# Editing a minibinder against the exonuclease domain of human exosome component 10

The target is the 3'-5' exonuclease domain of human exosome complex component 10, represented by this sequence: HFISSLDELVELNEKLLNCQEFAVDLEHHSYRSFLGLTCLMQISTRTEDFIIDTLELRSDMYILNESLTDPAIVKVFHGADSDIEWLQKDFGLYVVNMFDTHQAARLLNLGRHSLDHLLKLYCNVDSNKQYQLADWRIRPLPEEMLSYARDDTHYLLYIYDKMRLEM

The starting binder is a helical miniprotein of 86 residues: QSIERYRGMTPAEFARELGRRLARLARLVRRAPELKARWYRRLKEFFGELRGRAPELTRDPAAIARVFAQIDQLERELDADLRALQ

Predicted structure:
Amino acid sequence: HFISSLDELVELNEKLLNCQEFAVDLEHHSYRSFLGLTCLMQISTRTEDFIIDTLELRSDMYILNESLTDPAIVKVFHGADSDIEWLQKDFGLYVVNMFDTHQAARLLNLGRHSLDHLLKLYCNVDSNKQYQLADWRIRPLPEEMLSYARDDTHYLLYIYDKMRLEM
Amino acid sequence: QSIERYRGMTPAEFARELGRRLARLARLVRRAPELKARWYRRLKEFFGELRGRAPELTRDPAAIARVFAQIDQLERELDADLRALQ
């Protein structure tokens, strides 16, 4: 699901409020921007994947504070340090009750902590880095880039489940 | 008094409450298509101006109280507009 209107964002927030956990990631563009720019936010629930056009919805993202700061809901990230800074700076969004799979990998002494490693280890998925440095500002986004963006959060809740059992 | 209730509110707590108030207003507007264009613009303008100001505003409980009073007024105006459609 691609979210590009306030109506869709309201509906998304309502779905998130009914979750016990959801996964989050961002796509950021700094190459051609004076201050850098968050271009997409990806969210995955247990049943659905969402891609949010944060360029279109830049001034509307604040509504997600209702779900992102809800302490009853776990927000799952991988390597969230930059993401947290971007959320606060670009959108005024805060996160409460976060699980960071990069930090969990360090606590489990897995040797390697990258998302690529965790995808292979837990999901037997080989990651595609083709769009890592792409221009995420382009619209419409090609389906290949959308698929790449969804994969960053699609498997993260499964990884979260596996890590929680070992901790 | 009413200001005292906001002492110690964190930026995240403030942001959560603003998100809750915005979401409630947006849900009501969504149900009344006649009001969408005007009210979504008003909400975007009001809440957009608060973006990133939670650290500043939460240092002063009186500022928090003024923000929530402004939101209370928006809610009253929306309620009046919704009643006028009946």
């Amino acid at each position: 699901h691609f979210i590009s209107s306030l109506d869709e964002l309201v509906e998304l927030n309502e779905k998130l409020l009914n979750c016990q956990e959801f996964a989050v990631d961002l796509e950021h563009h700094s190459y051609r921007s004076f201050l850098g720019l968050t271009c997409l936010m990806q969210i995955s629930t247990r049943t659905e994947d969402f891609i949010i056009d944060t360029l279109e919805l830049r001034s509307d993202m604040y509504i997600l504070n209702e779900s992102l700061t809800d302490p009853a809901i776990v927000k799952v990230f991988h390597g969230a340090d930059s993401d947290i800074e971007w959320l606060q700076k670009d959108f005024g969004l805060y996160v409460v009750n976060m699980f960071d799979t990069h930090q969990a990998a360090r606590l489990l002494n897995l040797g390697r902590h990258s998302l690529d490693h965790l995808l292979k280890l837990y999901c037997n998925v080989d990651s595609n880095k083709q769009y890592q440095l792409a221009d995420w500002r382009i619209r419409p986004l090609p389906e290949e880039m959308l698929s790449y963006a969804r994969d960053d959060t699609h498997y993260l809740l499964y990884i979260y489940d596996k890590m929680r059992l070992e901790m | 008094q009413s200001i005292e209730r906001y002492r110690g509110m964190t930026p995240a707590e403030f942001a959560r409450e603003l998100g809750r108030r915005l979401a409630r207003l947006a849900r009501l507007v969504r149900r009344a298509p006649e009001l969408k264009a005007r009210w979504y613009r008003r909400l975007k303008e009001f809440f957009g101006e608060l973006r990133g100001r939670a650290p500043e505003l939460t240092r002063d409980p009186a500022a928090i109280a003024r923000v929530f009073a402004q939101i209370d007024q928006l809610e009253r105006e929306l309620d009046a507009d919704l009643r006028a459609l009946q």

The effects described here are predictions from a structural model: structures and outcomes alike are plausible, but computed rather than measured.

The site is largely helical and rich in acidic residues, including target Asp7, Glu11, Glu14, Asp60 and Glu66. Among them lie the nonpolar and aromatic side chains of Leu6, Val10, Tyr62 and Ile63, while a target loop presents Tyr94. The binder's first helix runs across this surface from Tyr94 to Asp7, and its second helix reaches target Leu6, Asp7 and Asp60.

Each design below makes one edit to the working design, meaning the best so far, and is compared with it.

## 1. Arg20→Tyr

Binder Arg20, in the first helix, rests against target Glu66. If the binder undergoes Arg20→Tyr, the complex is predicted to form about as readily. The tyrosine only grazes Glu66, which suggests that neither close contact nor positive charge matters much here. Arg20 stays.

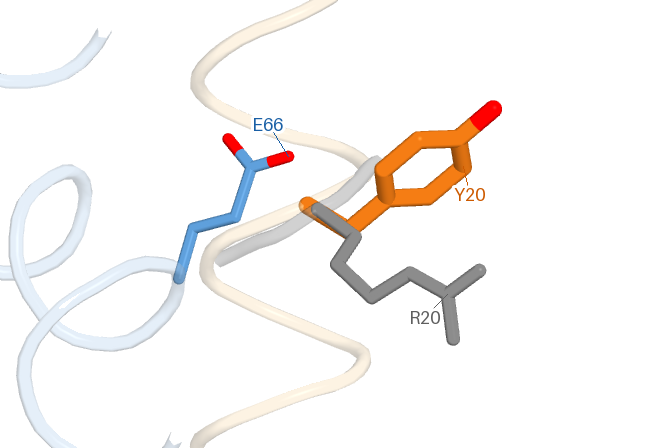
Arg20→Tyr beside target Glu66, with the old side chain gray, the new one orange and target residues blue. The close-ups each come from a single predicted structure, whose polar contacts are dashed; the description keeps to bonds found in a majority of the models.

## 2. Ala37→Arg

Binder Ala37, in the second helix, has no lasting contact with the target. Against the working design, the Ala37→Arg variant wins on predicted affinity and is carried forward. The arginine finds no steady partner either, so contacts do not explain the gain. Longer-range attraction to the acidic site is one possibility.

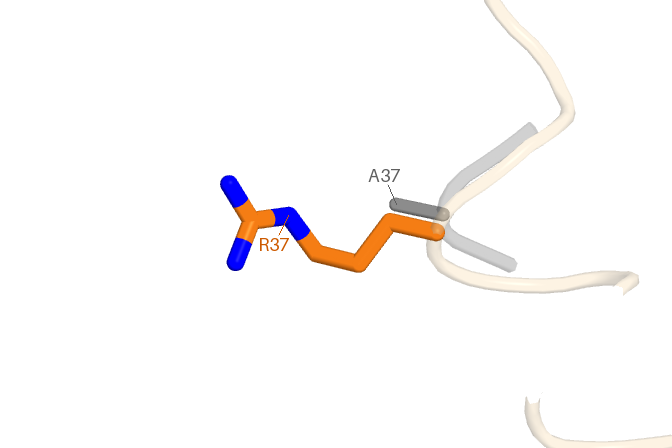
Ala37→Arg, with no target residue near enough to draw.

## 3. Ala12→Trp

Binder Ala12, early in the first helix, touches target Tyr94. Ala12→Trp yields a binder expected to grip the target about as firmly. The large ring reaches both Tyr94 and Val96, but binder Leu22 loses target Tyr62 and Ile63. Gains and losses may cancel, and Ala12 stays.

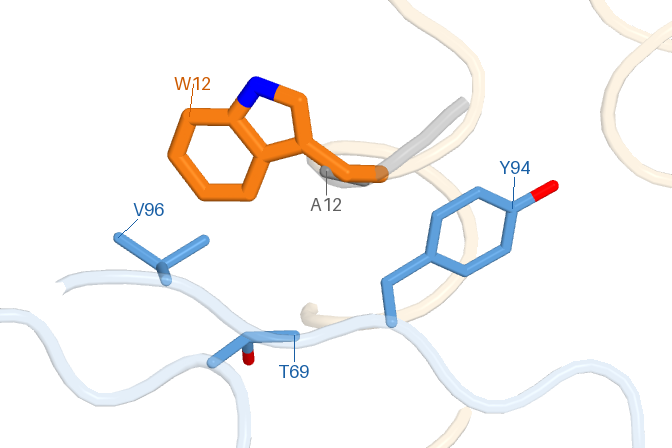
Ala12→Trp with target Thr69, Tyr94 and Val96.

## 4. Ala15→Leu

Binder Ala15, in the first helix, sits against target Asn65 and Tyr94. On this prediction, Ala15→Leu would make binding far weaker. The binder can no longer be placed reliably on the target. A space that suits a methyl group probably cannot hold leucine, and the edit is dropped.

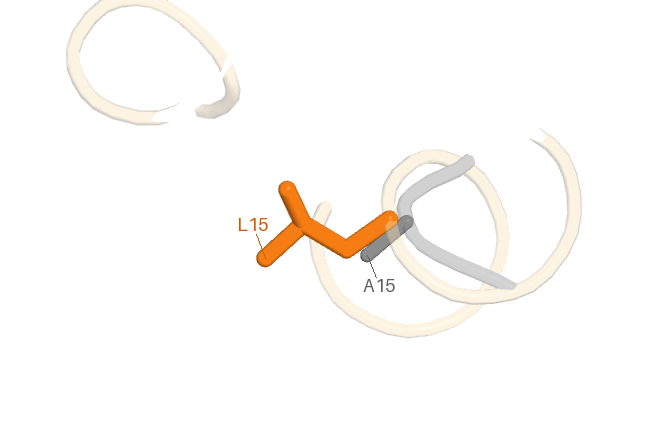
Ala15→Leu, with the old binder laid onto the new pose and no target residue near enough to draw.

## 5. Pro11→Phe

Binder Pro11, in the first helix, also meets target Tyr94. With Pro11→Phe, the modelled complex forms about as readily. Phenylalanine keeps that contact while neighbouring binder Ala12 loses it, so an aromatic ring seems to offer no net benefit. Pro11 stays.

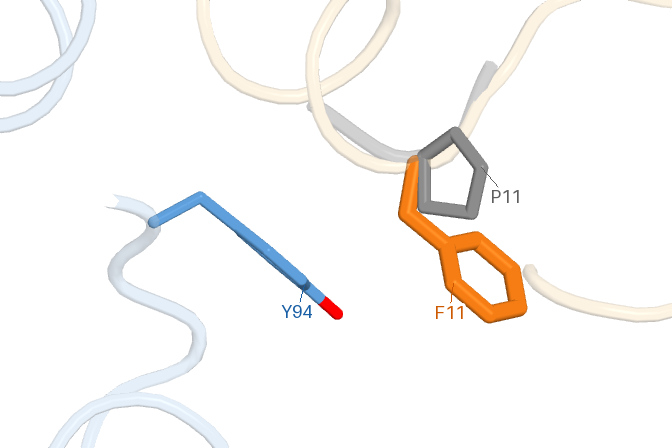
Pro11→Phe beside target Tyr94.

## 6. Ala32→Glu

Binder Ala32 lies in the loop after the first helix, without a steady target partner. The Ala32→Glu variant beats the working design on computed affinity and replaces it. Glutamate makes no lasting contact itself. Elsewhere, binder Ala23 trades target Ile63 for Glu66, binder Arg27 reaches target Val10, and binder Arg30 hydrogen-bonds to the backbone of target Asp7. The loop may be adjusting how the first helix sits.

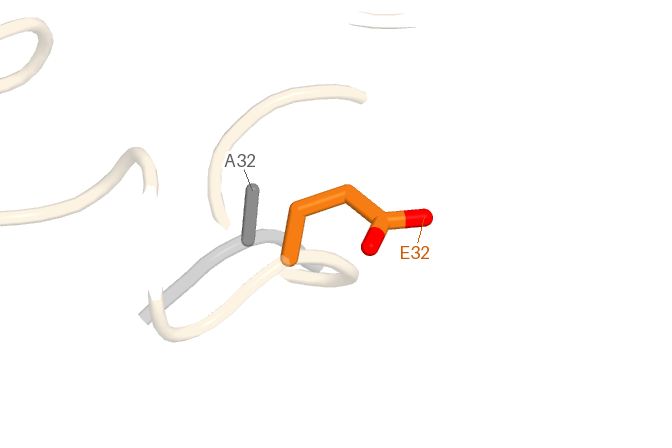
Ala32→Glu, with no target residue close enough to show.

## 7. Arg37→Ala

Binder Arg37, in the second helix, still has no stable target contact. Arg37→Ala yields a binder predicted to hold the target less firmly. Alanine makes no contact either, but binder Arg30 loses its salt bridge to target Asp7. Arginine therefore appears to help indirectly even with Glu32 present, and it is kept.

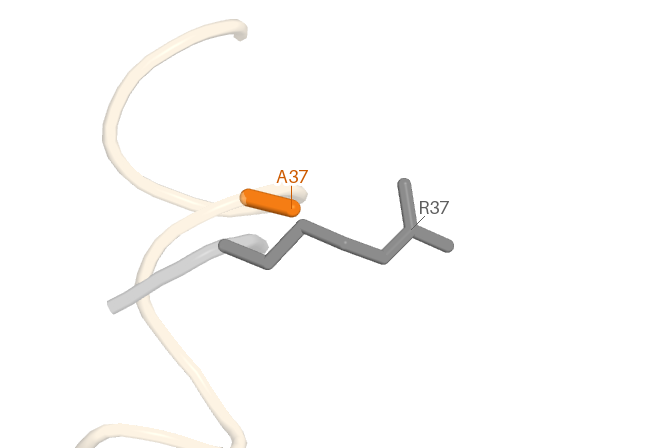
Arg37→Ala, with no target residue within drawing range.

## 8. Arg51→Tyr

Binder Arg51, in the loop after the second helix, touches target Arg58, Asp90 and Phe91. It hydrogen-bonds to the Asp90 backbone and lies close to the like charge of Arg58. On this prediction, Arg51→Tyr would make binding much weaker.

Tyrosine keeps those contacts and replaces the charge conflict with a hydrogen bond to Arg58, so local chemistry does not explain the loss. The rigid ring may shift the binder, since its Ala15, Leu18 and Arg30 all lose interactions. Arg51 stays.

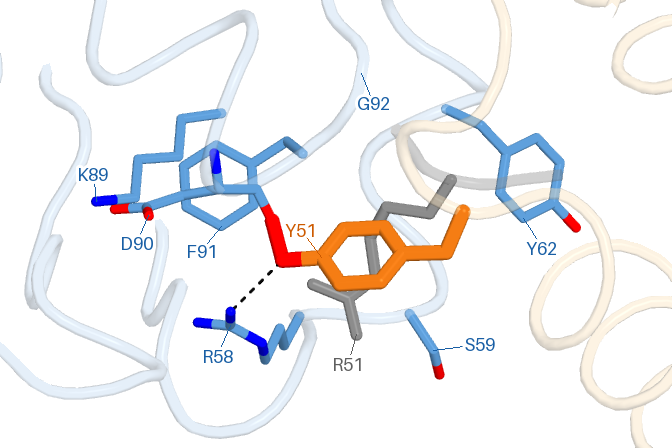
Arg51→Tyr among target residues including Arg58, Asp90 and Phe91.

## 9. Tyr40→Ala

Binder Tyr40, in the second helix, lies against target Leu6 and Asp7 and hydrogen-bonds to the latter. If the binder undergoes Tyr40→Ala, the complex is expected to form far less readily. Alanine holds neither partner. Tyrosine likely suits this spot because it offers a ring to the leucine and a hydroxyl to the aspartate, and it is retained.

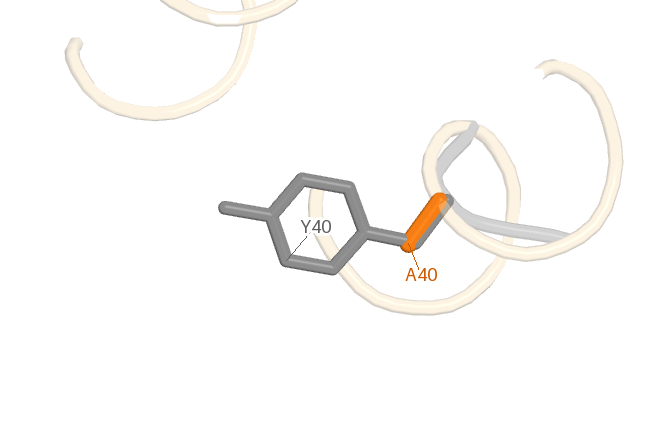
Tyr40→Ala, with the old binder overlaid on the new pose and no target residue close enough to show.

## 10. Leu18→Ala

Binder Leu18, in the first helix, leans on target Tyr62. Against the working design, the Leu18→Ala variant wins on modelled affinity and is carried forward. Alanine still touches Tyr62, and binder Arg16 gains a hydrogen bond to the backbone of target Thr69. The smaller side chain may let the helix settle more comfortably.

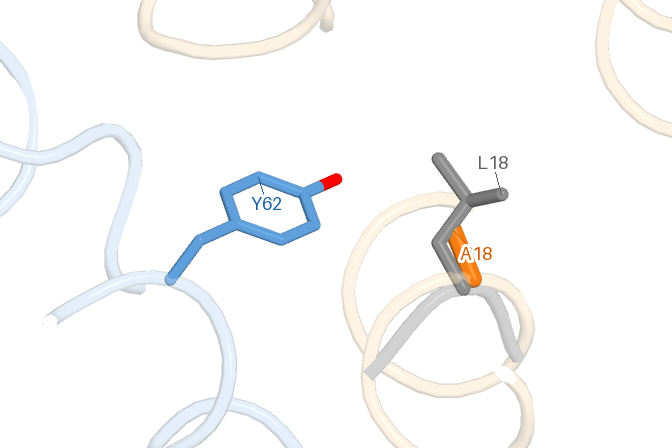
Leu18→Ala beside target Tyr62.

## 11. Ala23→Val

Binder Ala23, in the first helix, contacts target Glu66. Ala23→Val yields a binder predicted to grip far less firmly. No dependable bound arrangement emerges. Valine branches close to the backbone and favors helices less than alanine does, so crowding or helix strain could be responsible. Ala23 stays.

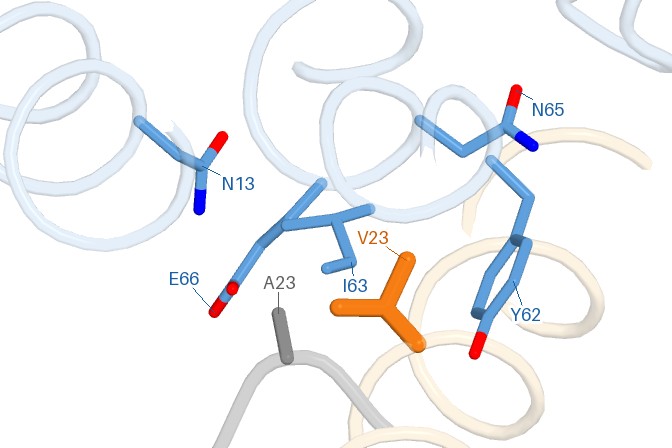
Ala23→Val with target Asn13, Tyr62, Ile63, Asn65 and Glu66.

## 12. Arg16→Ser

Binder Arg16, in the first helix, touches target Thr69 and hydrogen-bonds to its backbone. On this prediction, Arg16→Ser would make binding slightly weaker. Serine still touches and hydrogen-bonds to Thr69, though no longer to its backbone, and may be too short to reproduce the original geometry. The edit is dropped.

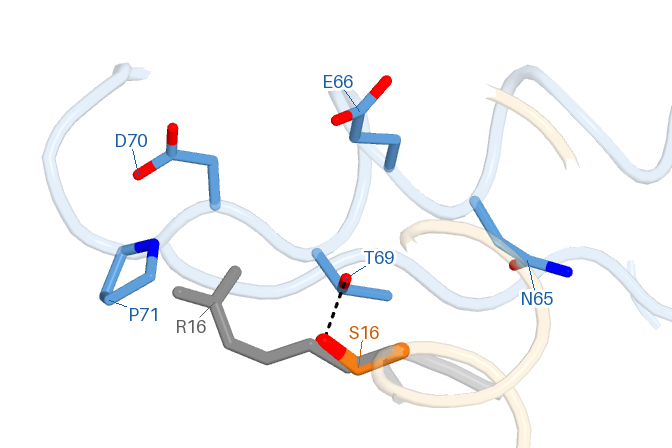
Arg16→Ser with target Asn65, Glu66, Thr69, Asp70 and Pro71.

## 13. Arg30→Asn

Binder Arg30, late in the first helix, touches target Val10, forms salt bridges with Asp7 and Glu11, and hydrogen-bonds to the Asp7 backbone. With Arg30→Asn, the modelled complex forms less readily. Asparagine keeps only the Val10 contact, probably because it lacks the reach and charge to engage the acidic pair. Arg30 stays.

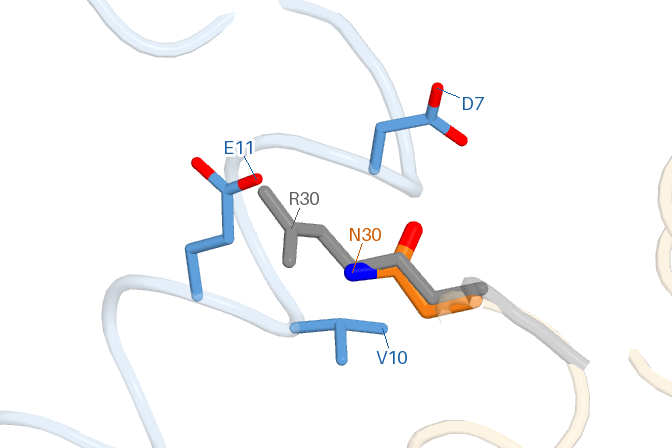
Arg30→Asn with target Asp7, Val10 and Glu11.

## 14. Ala18→Ile

Binder Ala18 meets target Tyr62 from the first helix. Against the working design, the Ala18→Ile variant loses heavily on predicted affinity. Isoleucine still touches Tyr62, but binder Leu22 parts from that ring and binder Arg16 loses its bond to the backbone of target Thr69. Since leucine also trails alanine, bulk here likely disturbs the seating of the helix. Ala18 stays.

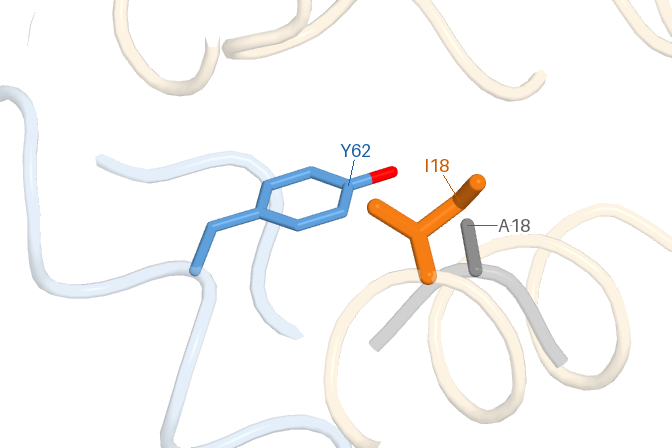
Ala18→Ile beside target Tyr62.

## 15. Arg51→Ile

Binder Arg51 still reaches from its loop to target Arg58, Asp90 and Phe91. Arg51→Ile yields a binder expected to grip about as firmly. Isoleucine touches target Ser59 and Phe91, giving up both the backbone hydrogen bond and the charge conflict, which may offset each other. The earlier tyrosine result thus seems more a matter of shape than of lost charge. Arg51 stays.

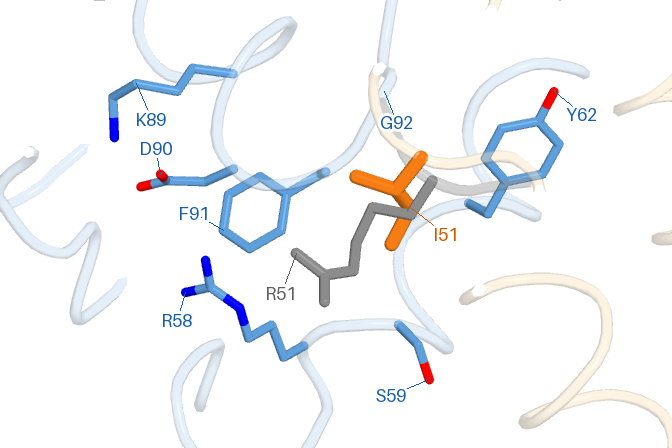
Arg51→Ile among target residues including Arg58, Ser59, Asp90 and Phe91.

## 16. Arg16→Gln

Binder Arg16, in the first helix, rests on target Thr69 and bonds to its backbone. On this prediction, Arg16→Gln would leave binding essentially unchanged. Glutamine preserves both interactions. Taken with the serine result, this suggests that reach and hydrogen bonding matter more here than charge. Arg16 stays.

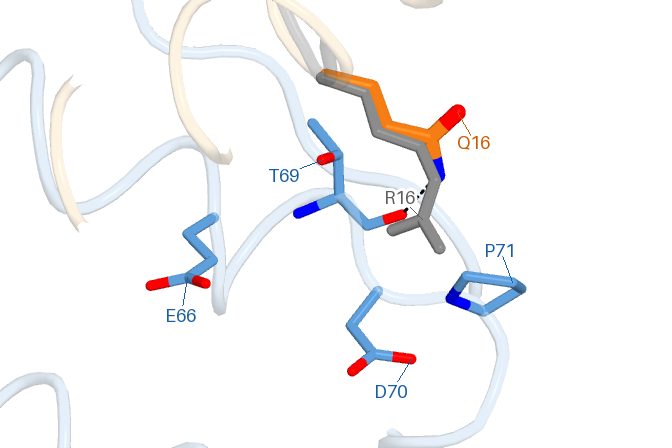
Arg16→Gln with target Glu66, Thr69, Asp70 and Pro71.

## The resulting binder

The best design combines Leu18→Ala + Ala32→Glu + Ala37→Arg. It is predicted to bind far better than the starting binder, and its interface is modelled with confidence.

Its sequence is: QSIERYRGMTPAEFAREAGRRLARLARLVRREPELKRRWYRRLKEFFGELRGRAPELTRDPAAIARVFAQIDQLERELDADLRALQ

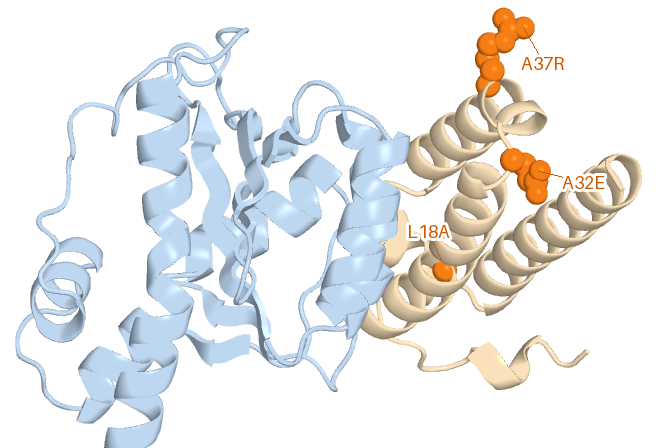
The whole final complex, with the target pale blue, the binder pale orange and side chains that differ from the start as orange spheres.

## What this target wants from a binder

The predictions favor a first helix with small side chains where it crosses target Tyr62, Asn65, Glu66 and Tyr94. Alanine is preferred at binder positions 15, 18 and 23, and every larger residue examined there fares worse.

Around target Asp7, they favor long or aromatic side chains: binder Arg30 to bridge target Asp7 and Glu11, and binder Tyr40 to cover target Leu6 and bond to Asp7. Binder position 16 suits a long hydrogen-bond donor, either arginine or glutamine. The model also shows salt bridges from binder Arg27, Lys36 and Lys44, and binder Phe47 nestled against target Leu6, Tyr62 and Ile63, although no edit tests their importance. Outside the direct contacts, binder Glu32 and Arg37 are both favored over alanine, apparently through indirect effects.

Aromatic rings at binder positions 11, 12 and 20 bring no predicted gain, and position 51 accepts arginine or isoleucine. The predictions argue against tyrosine at 51, against shortening Arg30 or Tyr40, and against adding bulk at 15, 18 or 23.